Mutating a nanobody against RAT1 from Acrasis kona

Target sequence, RAT1 (possibly a single domain): MTSFGPTKFAVGESLHTVKINLVPSKDVQHIKGSFTSEAQDDIISFSESSKSIEDDTITVQFKKSRQGDSKITITANIIACGETTCAMIEKTFEVLVADGSNTGAVNFSYAVELPRQ

Starting nanobody, numbered sequentially rather than by an antibody scheme: QVQLVQSGGGLVQAGGSLRLSCAASVRISSILVIGWYRQAPGKQRELVADILADGKTYYADSGKGRFTISRDNAKNTVYLQMNRLKPEDTAVYYCHAITSSSPRKEAWGQGTQVTVSS

This is the structural model for those sequences.
Amino acid sequence: MTSFGPTKFAVGESLHTVKINLVPSKDVQHIKGSFTSEAQDDIISFSESSKSIEDDTITVQFKKSRQGDSKITITANIIACGETTCAMIEKTFEVLVADGSNTGAVNFSYAVELPRQ
Amino acid sequence: QVQLVQSGGGLVQAGGSLRLSCAASVRISSILVIGWYRQAPGKQRELVADILADGKTYYADSGKGRFTISRDNAKNTVYLQMNRLKPEDTAVYYCHAITSSSPRKEAWGQGTQVTVSS
Repeated sequence: MTSFGPTKFAVGESLHTVKINLVPSKDVQHIKGSFTSEAQDDIISFSESSKSIEDDTITVQFKKSRQGDSKITITANIIACGETTCAMIEKTFEVLVADGSNTGAVNFSYAVELPRQ
Repeated sequence: QVQLVQSGGGLVQAGGSLRLSCAASVRISSILVIGWYRQAPGKQRELVADILADGKTYYADSGKGRFTISRDNAKNTVYLQMNRLKPEDTAVYYCHAITSSSPRKEAWGQGTQVTVSS
């Protein structure tokens, strides 16, 4: 479990964006896969709950419907490929969401390593 | 250079089945992961299913329980069996592979249209 935030977003109709940049470690040459997003409650609503990883980035878009603290849980199935092998890595992220004024994109990073054999 | 040649698409009524094929120009043993993406009009391309060199499979939620990926090593071919098709499965399906061949490269198939009528 890797946790990010709290990130302070505006309540309303603005479409907020959180990006998790998947940074390949030196042994990793390709990253692909998919993820699903779940909200803790109805404070957060998604346009899509399941998406593919593109450009080594997990991109989650949502609206904050009312005031209050909430949490986004992202379950990612990462396929990481090195020179001779690929491995599937299941990783869970949390994004803590609080009240604020942000209406733009917020970026985080996570290093992707091949599992030890 | 790795080439991926697709076949098996077409028009089918909802509830029907199709089998997609993807033939590789290299031995399957040099393919680290191979599978399918799809792209519907106005949508982002999405991963559908993958099979890794060790035989492990991944299925996206949209097709889980309905789609099966498999491979035939003798024919250097990977198959996607799609059952209980829905109109929302309508898309162009692209085979995709990552290989251990030098130079290491990803490869894409030419795409095949799958249309599911209601």

All structures, and all judgments of whether binding rose, fell or held, were computed rather than measured.

The first mutant was p.Asp50Met, in CDR2. Asp50 had formed a salt bridge with target Lys32 and rested against target Ile79. With this mutation, the binder was predicted to grip the target far more loosely than the starting design. Met50 still touched both residues, but the salt bridge was gone, and binder His96 and Tyr37 also lost hold of that lysine. New contacts elsewhere did not compensate, probably because the lysine's charge was left without a partner.

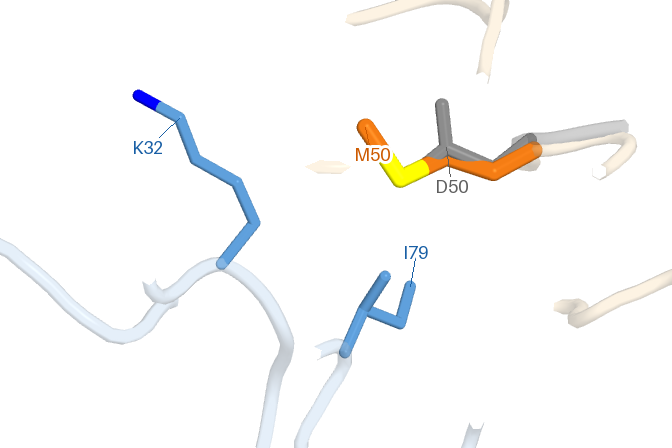
p.Asp50Met beside target Lys32 and Ile79, with the old side chain in gray, the new one in orange and target residues in blue. Dashes in these pictures mark polar contacts in a single prediction; a bond that most other predictions lack is treated as absent in the text.

Next came p.Tyr59Ile/p.Ser102Gly, in CDR2 and CDR3. Neither old residue had touched the target steadily. The modelled outcome was a more stable complex, and this became the working design. The new residues made no steady contact either, and binder Arg104 lost its packing against target Gln29, so the contacts did not explain the gain.

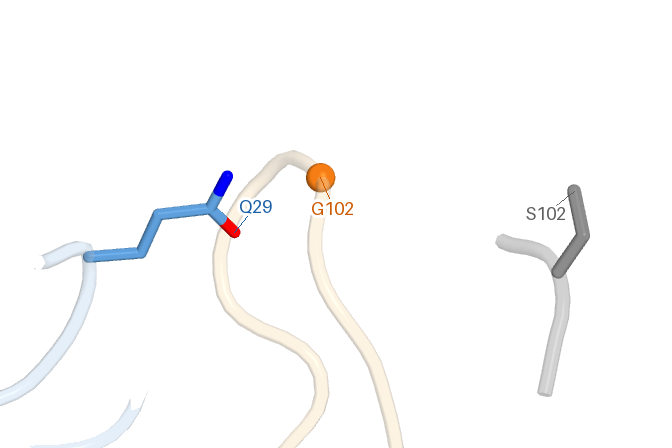
p.Ser102Gly near target Gln29, with the two binders superimposed.

In p.Tyr58Arg/p.Ser100Gly/p.Ser101Ala, the old CDR2 tyrosine had hydrogen-bonded to target Ser34 and covered target Asn77 and Met88. In CDR3, Ser100 had grazed target Glu83, while Ser101 had no lasting contact. So edited, the binder was expected to bind much less strongly than the working design. It could not be placed reliably on the target. A charge beside the methionine may have been unfavorable, but the mutations were not separated.

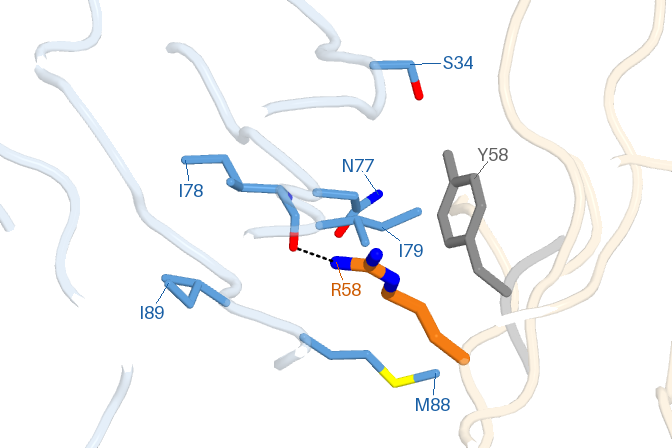
p.Tyr58Arg with target Ser34, Asn77, Ile79 and Met88.

The mutant p.Asp50Phe/p.Ser101Asn replaced the salt-bridge partner of target Lys32 and a serine with no steady contact. Predicted binding deteriorated sharply. Phe50 lay against target Ile79 and Met88 but no longer engaged the lysine, and Asn101 found no partner. As with methionine, hydrophobic contact seemed a poor substitute for the charge pair.

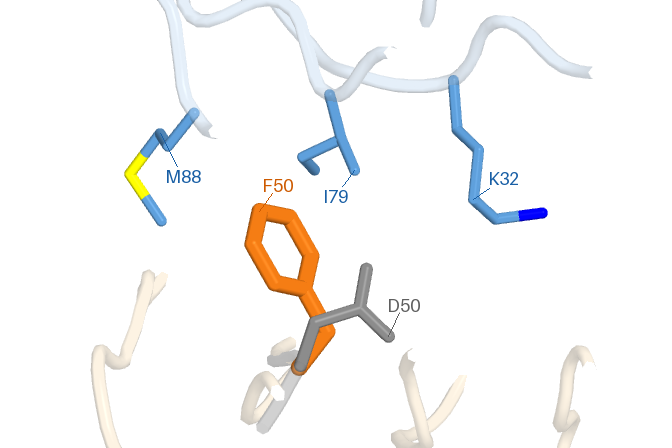
p.Asp50Phe with target Lys32, Ile79 and Met88.

Logged p.Thr57Val/p.Tyr58Asp/p.Ile98Met. Thr57 had brushed target Met88, Tyr58 had spanned target Ser34, Asn77 and Met88, and Ile98 in CDR3 had sat against target His30 and Cys81. Computed affinity was greatly worsened. The model gave no dependable binding position. A short, charged aspartate at 58 would cover that surface poorly, though the other mutations may have contributed.

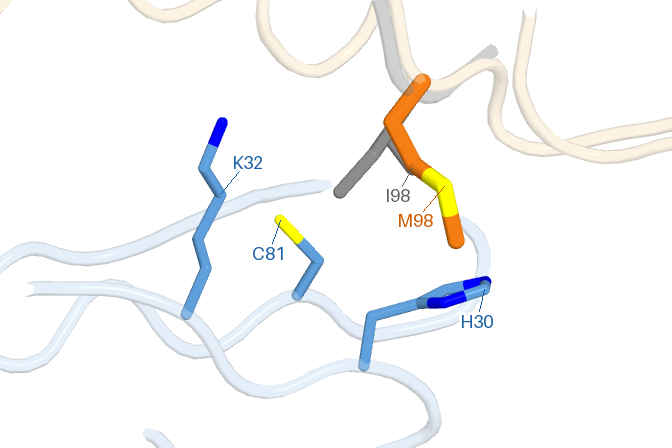
p.Ile98Met, superimposed on the working design, with target His30, Lys32 and Cys81.

The mutant p.Leu32Asp/p.Ile98Gly/p.Gly102Ala altered CDR1 and CDR3. Binder Leu32 had leaned on target Thr84 and Cys86, Ile98 had met target His30 and Cys81, and Gly102 had no steady contact. The predicted grip was far looser than the working design's. The binder's placement was uncertain, plausibly because hydrophobic contacts on both sides of the target's 82–85 loop were removed together.

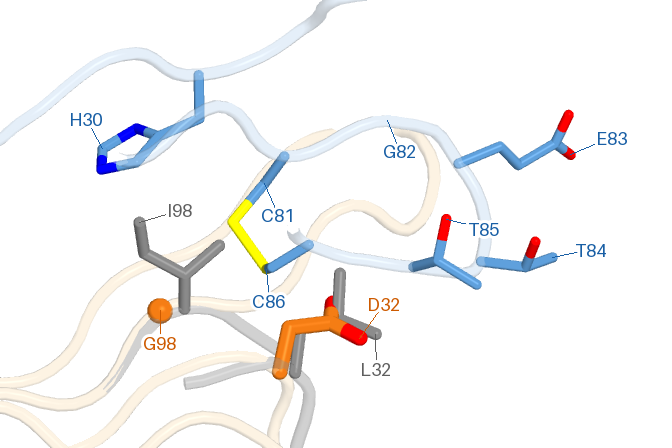
p.Leu32Asp and p.Ile98Gly with target His30 and the stretch from Cys81 to Cys86.

In p.Leu32Phe/p.Val33Ile/p.Leu52Gly, all the old residues had converged on target Cys86, with Leu32 also reaching target Thr84 and Leu52, in CDR2, target Ala87 and Met88. The mutations severely destabilized the modelled complex. The binder docked differently: Phe32 moved to target Ile79 and Met88, Ile33 met target Lys32 and Ile79, and Gly52 only skimmed the lysine. Reshaping the cluster around the cysteine had probably undone its fit.

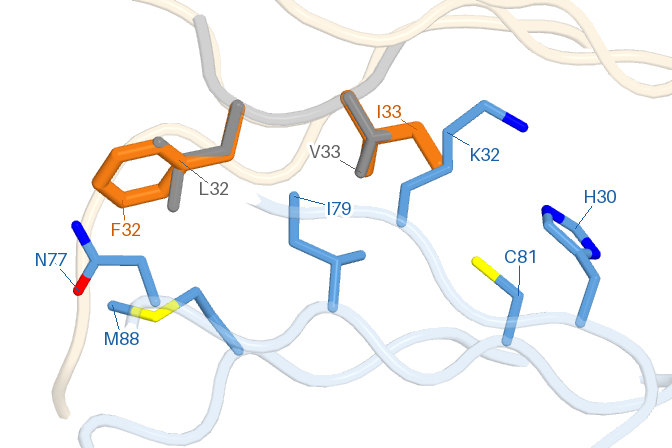
p.Leu32Phe and p.Val33Ile near target Lys32, Ile79 and Met88, with the two binders superimposed.

Then came p.Tyr58Asp/p.Ser100Tyr/p.Arg104Leu. Tyr58 had lain across target Ser34, Asn77 and Met88, while Ser100 and Arg104 had only fleetingly met target Glu83 and His30, respectively. This binder was predicted to bind far less strongly. No trustworthy arrangement of the complex emerged. Aspartate at 58 had now appeared in a second, different combination, strengthening the suspicion that charge was unwelcome there.

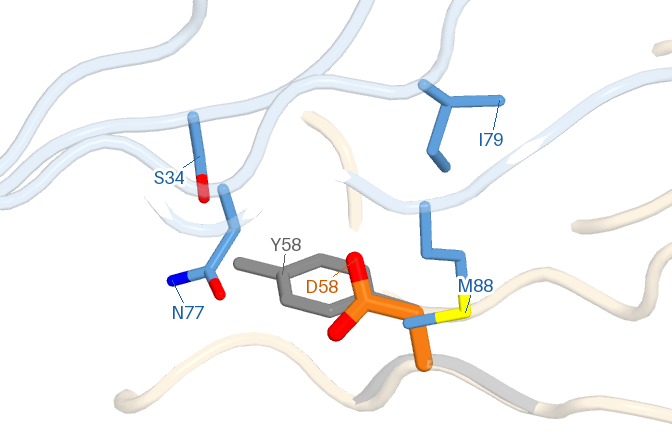
p.Tyr58Asp, superimposed on the working design, with target Ser34, Asn77, Ile79 and Met88.

The mutant p.Leu32Arg/p.Gly102Ser replaced the leucine resting on target Thr84 and Cys86 and restored the original serine at a position with no steady contact. Computed binding deteriorated. Arg32 kept the threonine contact and hydrogen-bonded to the backbone of target Glu83, but left the cysteine. Either that loss or the return of Ser102 could have been responsible.

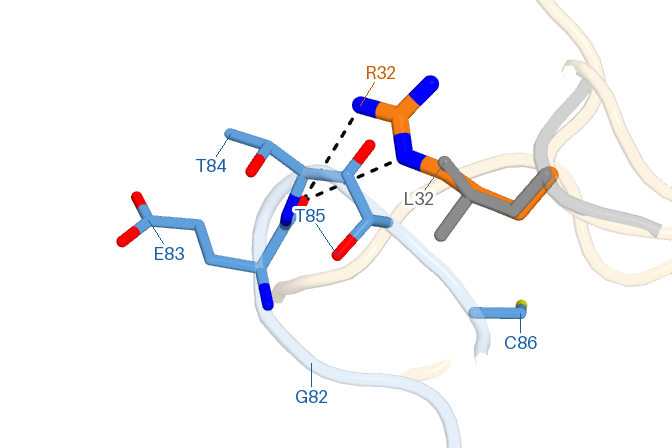
p.Leu32Arg with target Glu83, Thr84 and Cys86.

Logged p.Ser101His, at a CDR3 serine that had no regular target partner. Predicted affinity was roughly maintained, and the mutation was not kept. His101 also stayed clear of the target. This tolerance suggested that position 101 had mattered little in the earlier combinations.

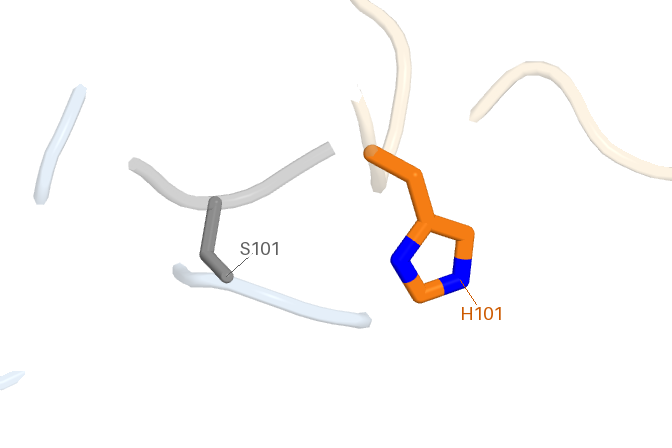
p.Ser101His with the two binders superimposed and no target residue close enough to draw.

The mutant p.Leu32Ile/p.Ile59Tyr/p.Gly102Ser changed the residue against target Thr84 and Cys86 and reverted both earlier adopted mutations, neither at a contact position. The binder was expected to grip more loosely than the working design. Ile32 kept the leucine's partners and added target Cys81, and binder Tyr58 reached target Ile79. With the packing intact, the reversions alone might have accounted for the drop.

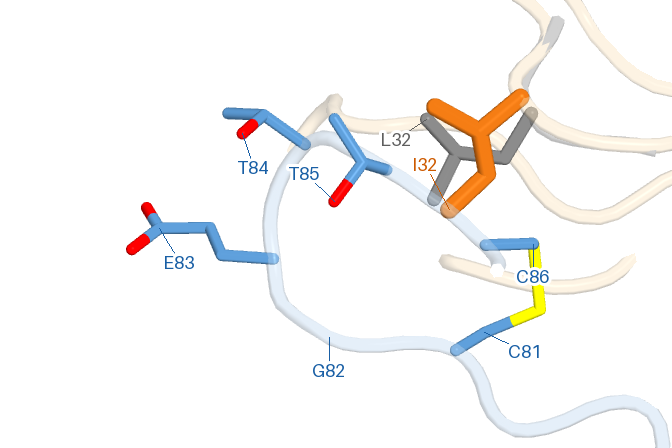
p.Leu32Ile with target Cys81, Thr84 and Cys86.

In p.Ile28Leu/p.Ala53Arg/p.Ile98Tyr, Ile28 in CDR1 and Ala53 in CDR2 had made no steady contact, while Ile98 had rested on target His30 and Cys81. The mutations stabilized the predicted complex, and this became the working design. Leu28 stayed off the target, Arg53 hydrogen-bonded to the backbone of target Thr84, and Tyr98 kept the isoleucine's partners. In the framework, Lys43 and Arg45 formed salt bridges with target Glu48 and Glu54, respectively, and Gln44 touched target Ser50. The new hydrogen bond and the broader ring may both have helped, but no mutation could be credited alone.

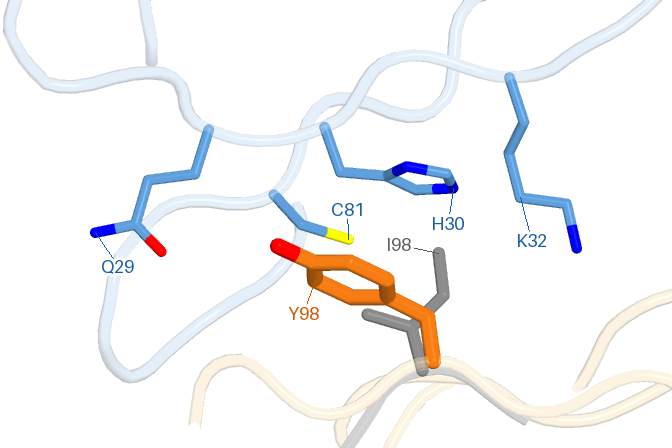
p.Ile98Tyr with target Gln29, His30, Lys32 and Cys81.

The mutant p.Tyr98Asp removed the ring lying against target His30 and Cys81. It was computed to bind much less strongly than the working design. Asp98 kept the cysteine contact and formed a salt bridge with target Lys32, but left the histidine, and binder Tyr37, Lys43 and Gln44 lost contacts. The lysine already had Asp50 as a partner, so another acid apparently could not repay the loss of a bulky side chain.

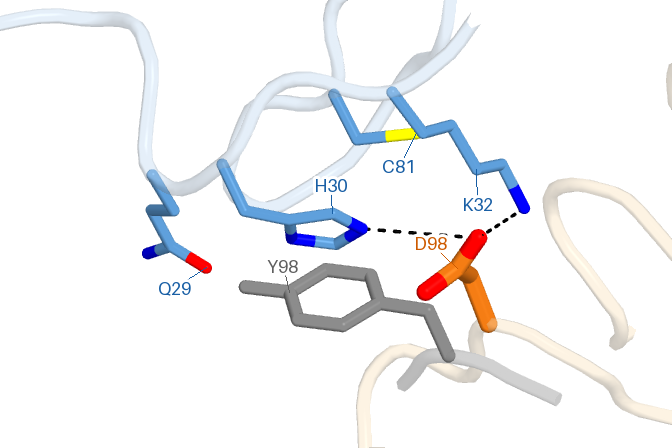
p.Tyr98Asp with target Gln29, His30, Lys32 and Cys81.

Next was p.Tyr58Leu. The tyrosine had hydrogen-bonded to target Ser34 and lain over target Asn77, Ile79 and Met88. Modelled binding improved, and this became the working design. Leu58 gave up the hydrogen bond but kept the rest of the patch. Binder Leu32 regained target Thr85, while framework Gln44, Arg45 and Leu47 lost contacts. The site seemed to reward a nonpolar fit more than a hydrogen bond, consistent with the arginine and aspartate mutants.

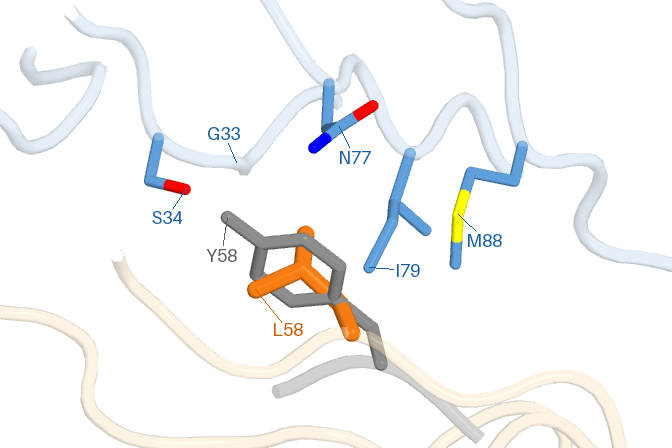
p.Tyr58Leu with target Ser34, Asn77, Ile79 and Met88.

Logged p.Leu32Ile/p.Asp50Lys. Binder Leu32 had lined target Thr84, Thr85 and Cys86, and Asp50 had paired with target Lys32 beside target Ile79. Predicted affinity was drastically worsened. The model could not settle on a docking position. Ile32 had preserved the interface earlier, so the likelier cause was Lys50, which would set a positive charge against the target's lysine.

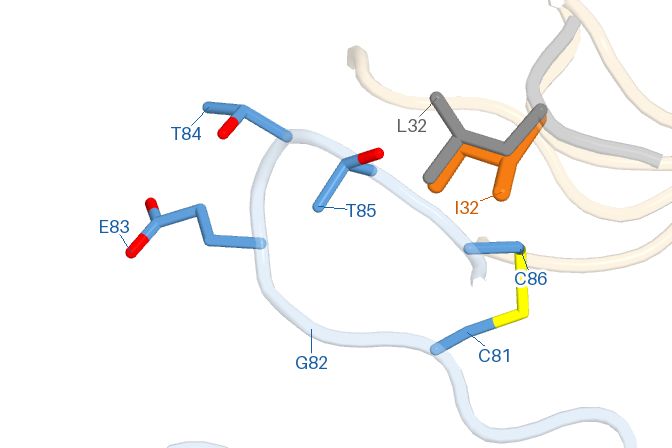
p.Leu32Ile, superimposed on the working design, with target Cys81, Thr84, Thr85 and Cys86.

The mutant p.Leu32Val/p.Leu52Ile/p.Leu58Ile exchanged leucines for β-branched residues. Leu32 had touched target Thr84 through Cys86, Leu52 target Ile79 and Cys86 through Met88, and Leu58 target Asn77, Ile79 and Met88. The expected grip was far looser than the working design's. Val32 traded target Cys86 for Cys81, Ile52 kept only target Cys86, and Ile58 lost target Asn77. Despite some gains elsewhere, binder His96 also lost its hydrogen bond to target Lys32. Together, these small changes in shape probably unseated the central packing.

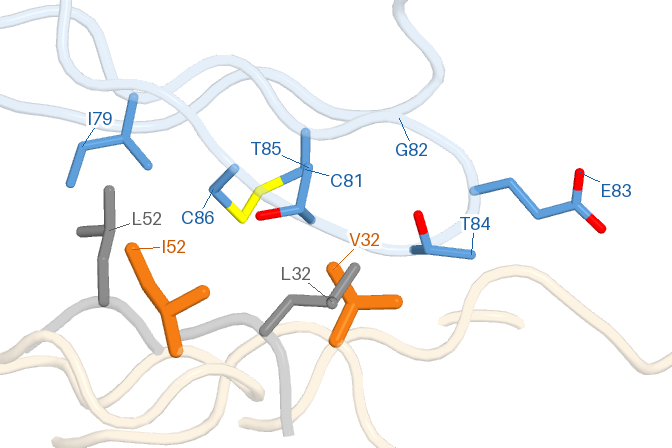
p.Leu32Val and p.Leu52Ile with target Ile79, Cys81, Thr84, Thr85 and Cys86.

The mutation p.Leu52Ile was then made alone, at the leucine covering target Ile79, Cys86, Ala87 and Met88. It left the computed stability of the complex essentially unchanged and was not adopted. Ile52 retained all of those partners. The previous loss therefore seemed to stem from Val32, Ile58 or the combination.

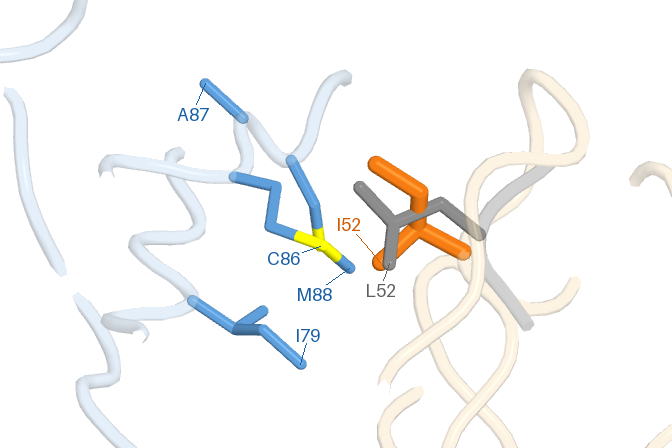
p.Leu52Ile with target Ile79, Cys86, Ala87 and Met88.

The mutant p.Lys105Arg replaced a CDR3 lysine that had hydrogen-bonded to target Gln29. It was predicted to bind about as strongly as the working design and was not kept. Arg105 preserved that bond, added hydrogen bonds to the backbone of target Gly82 and Glu83, and formed a salt bridge with the glutamate. These may have been worth little at the interface's edge, where water competes for polar groups.

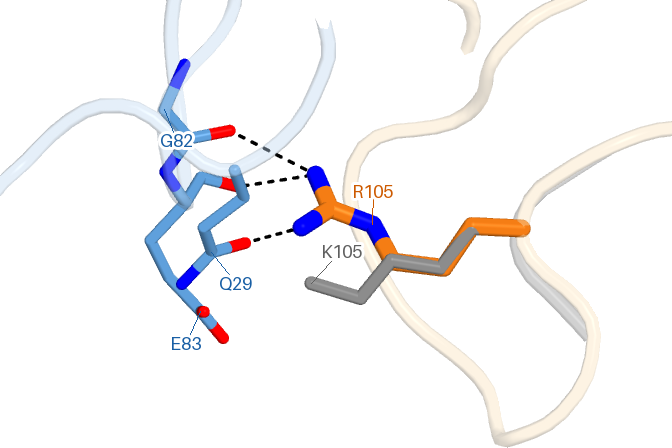
p.Lys105Arg with target Gln29, Gly82 and Glu83.

The best design overall carried p.Ile28Leu/p.Ala53Arg/p.Tyr58Leu/p.Tyr59Ile/p.Ile98Tyr/p.Ser102Gly. It was predicted to bind far better than the starting nanobody, with a confidently modelled interface.

Final sequence: QVQLVQSGGGLVQAGGSLRLSCAASVRLSSILVIGWYRQAPGKQRELVADILRDGKTLIADSGKGRFTISRDNAKNTVYLQMNRLKPEDTAVYYCHAYTSSGPRKEAWGQGTQVTVSS

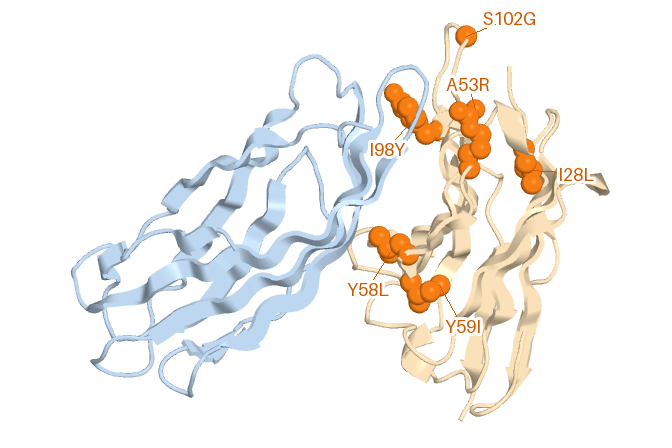
The whole final complex, with the target in pale blue, the binder in pale orange and the side chains that differ from the start as orange spheres.

Overall, the predictions favored a charge pair beside a closely fitted nonpolar surface. Target Lys32 was best met by binder Asp50, supported by His96 and Tyr37. The patch around target Ile79, Cys86 and Met88 favored aliphatic side chains: Leu32, Val33, leucine or isoleucine at 52, and leucine over tyrosine at 58. Target His30 and Cys81 suited a bulky, uncharged residue such as Tyr98. At the rim, Arg53 bonded to the backbone of target Thr84, and lysine or arginine at 105 served target Gln29. Leu28, Ile59 and Gly102 were carried along without steady contacts, and their individual roles remained unknown.

The predictions argued against replacing Asp50 with a nonpolar or positive residue, putting aspartate at 98, and reshaping several central hydrophobic residues at once. They also disfavored charge at 32 or 58, though only in combined mutants. Extra polar contacts did not by themselves raise predicted affinity, and were a poor trade when they cost hydrophobic packing.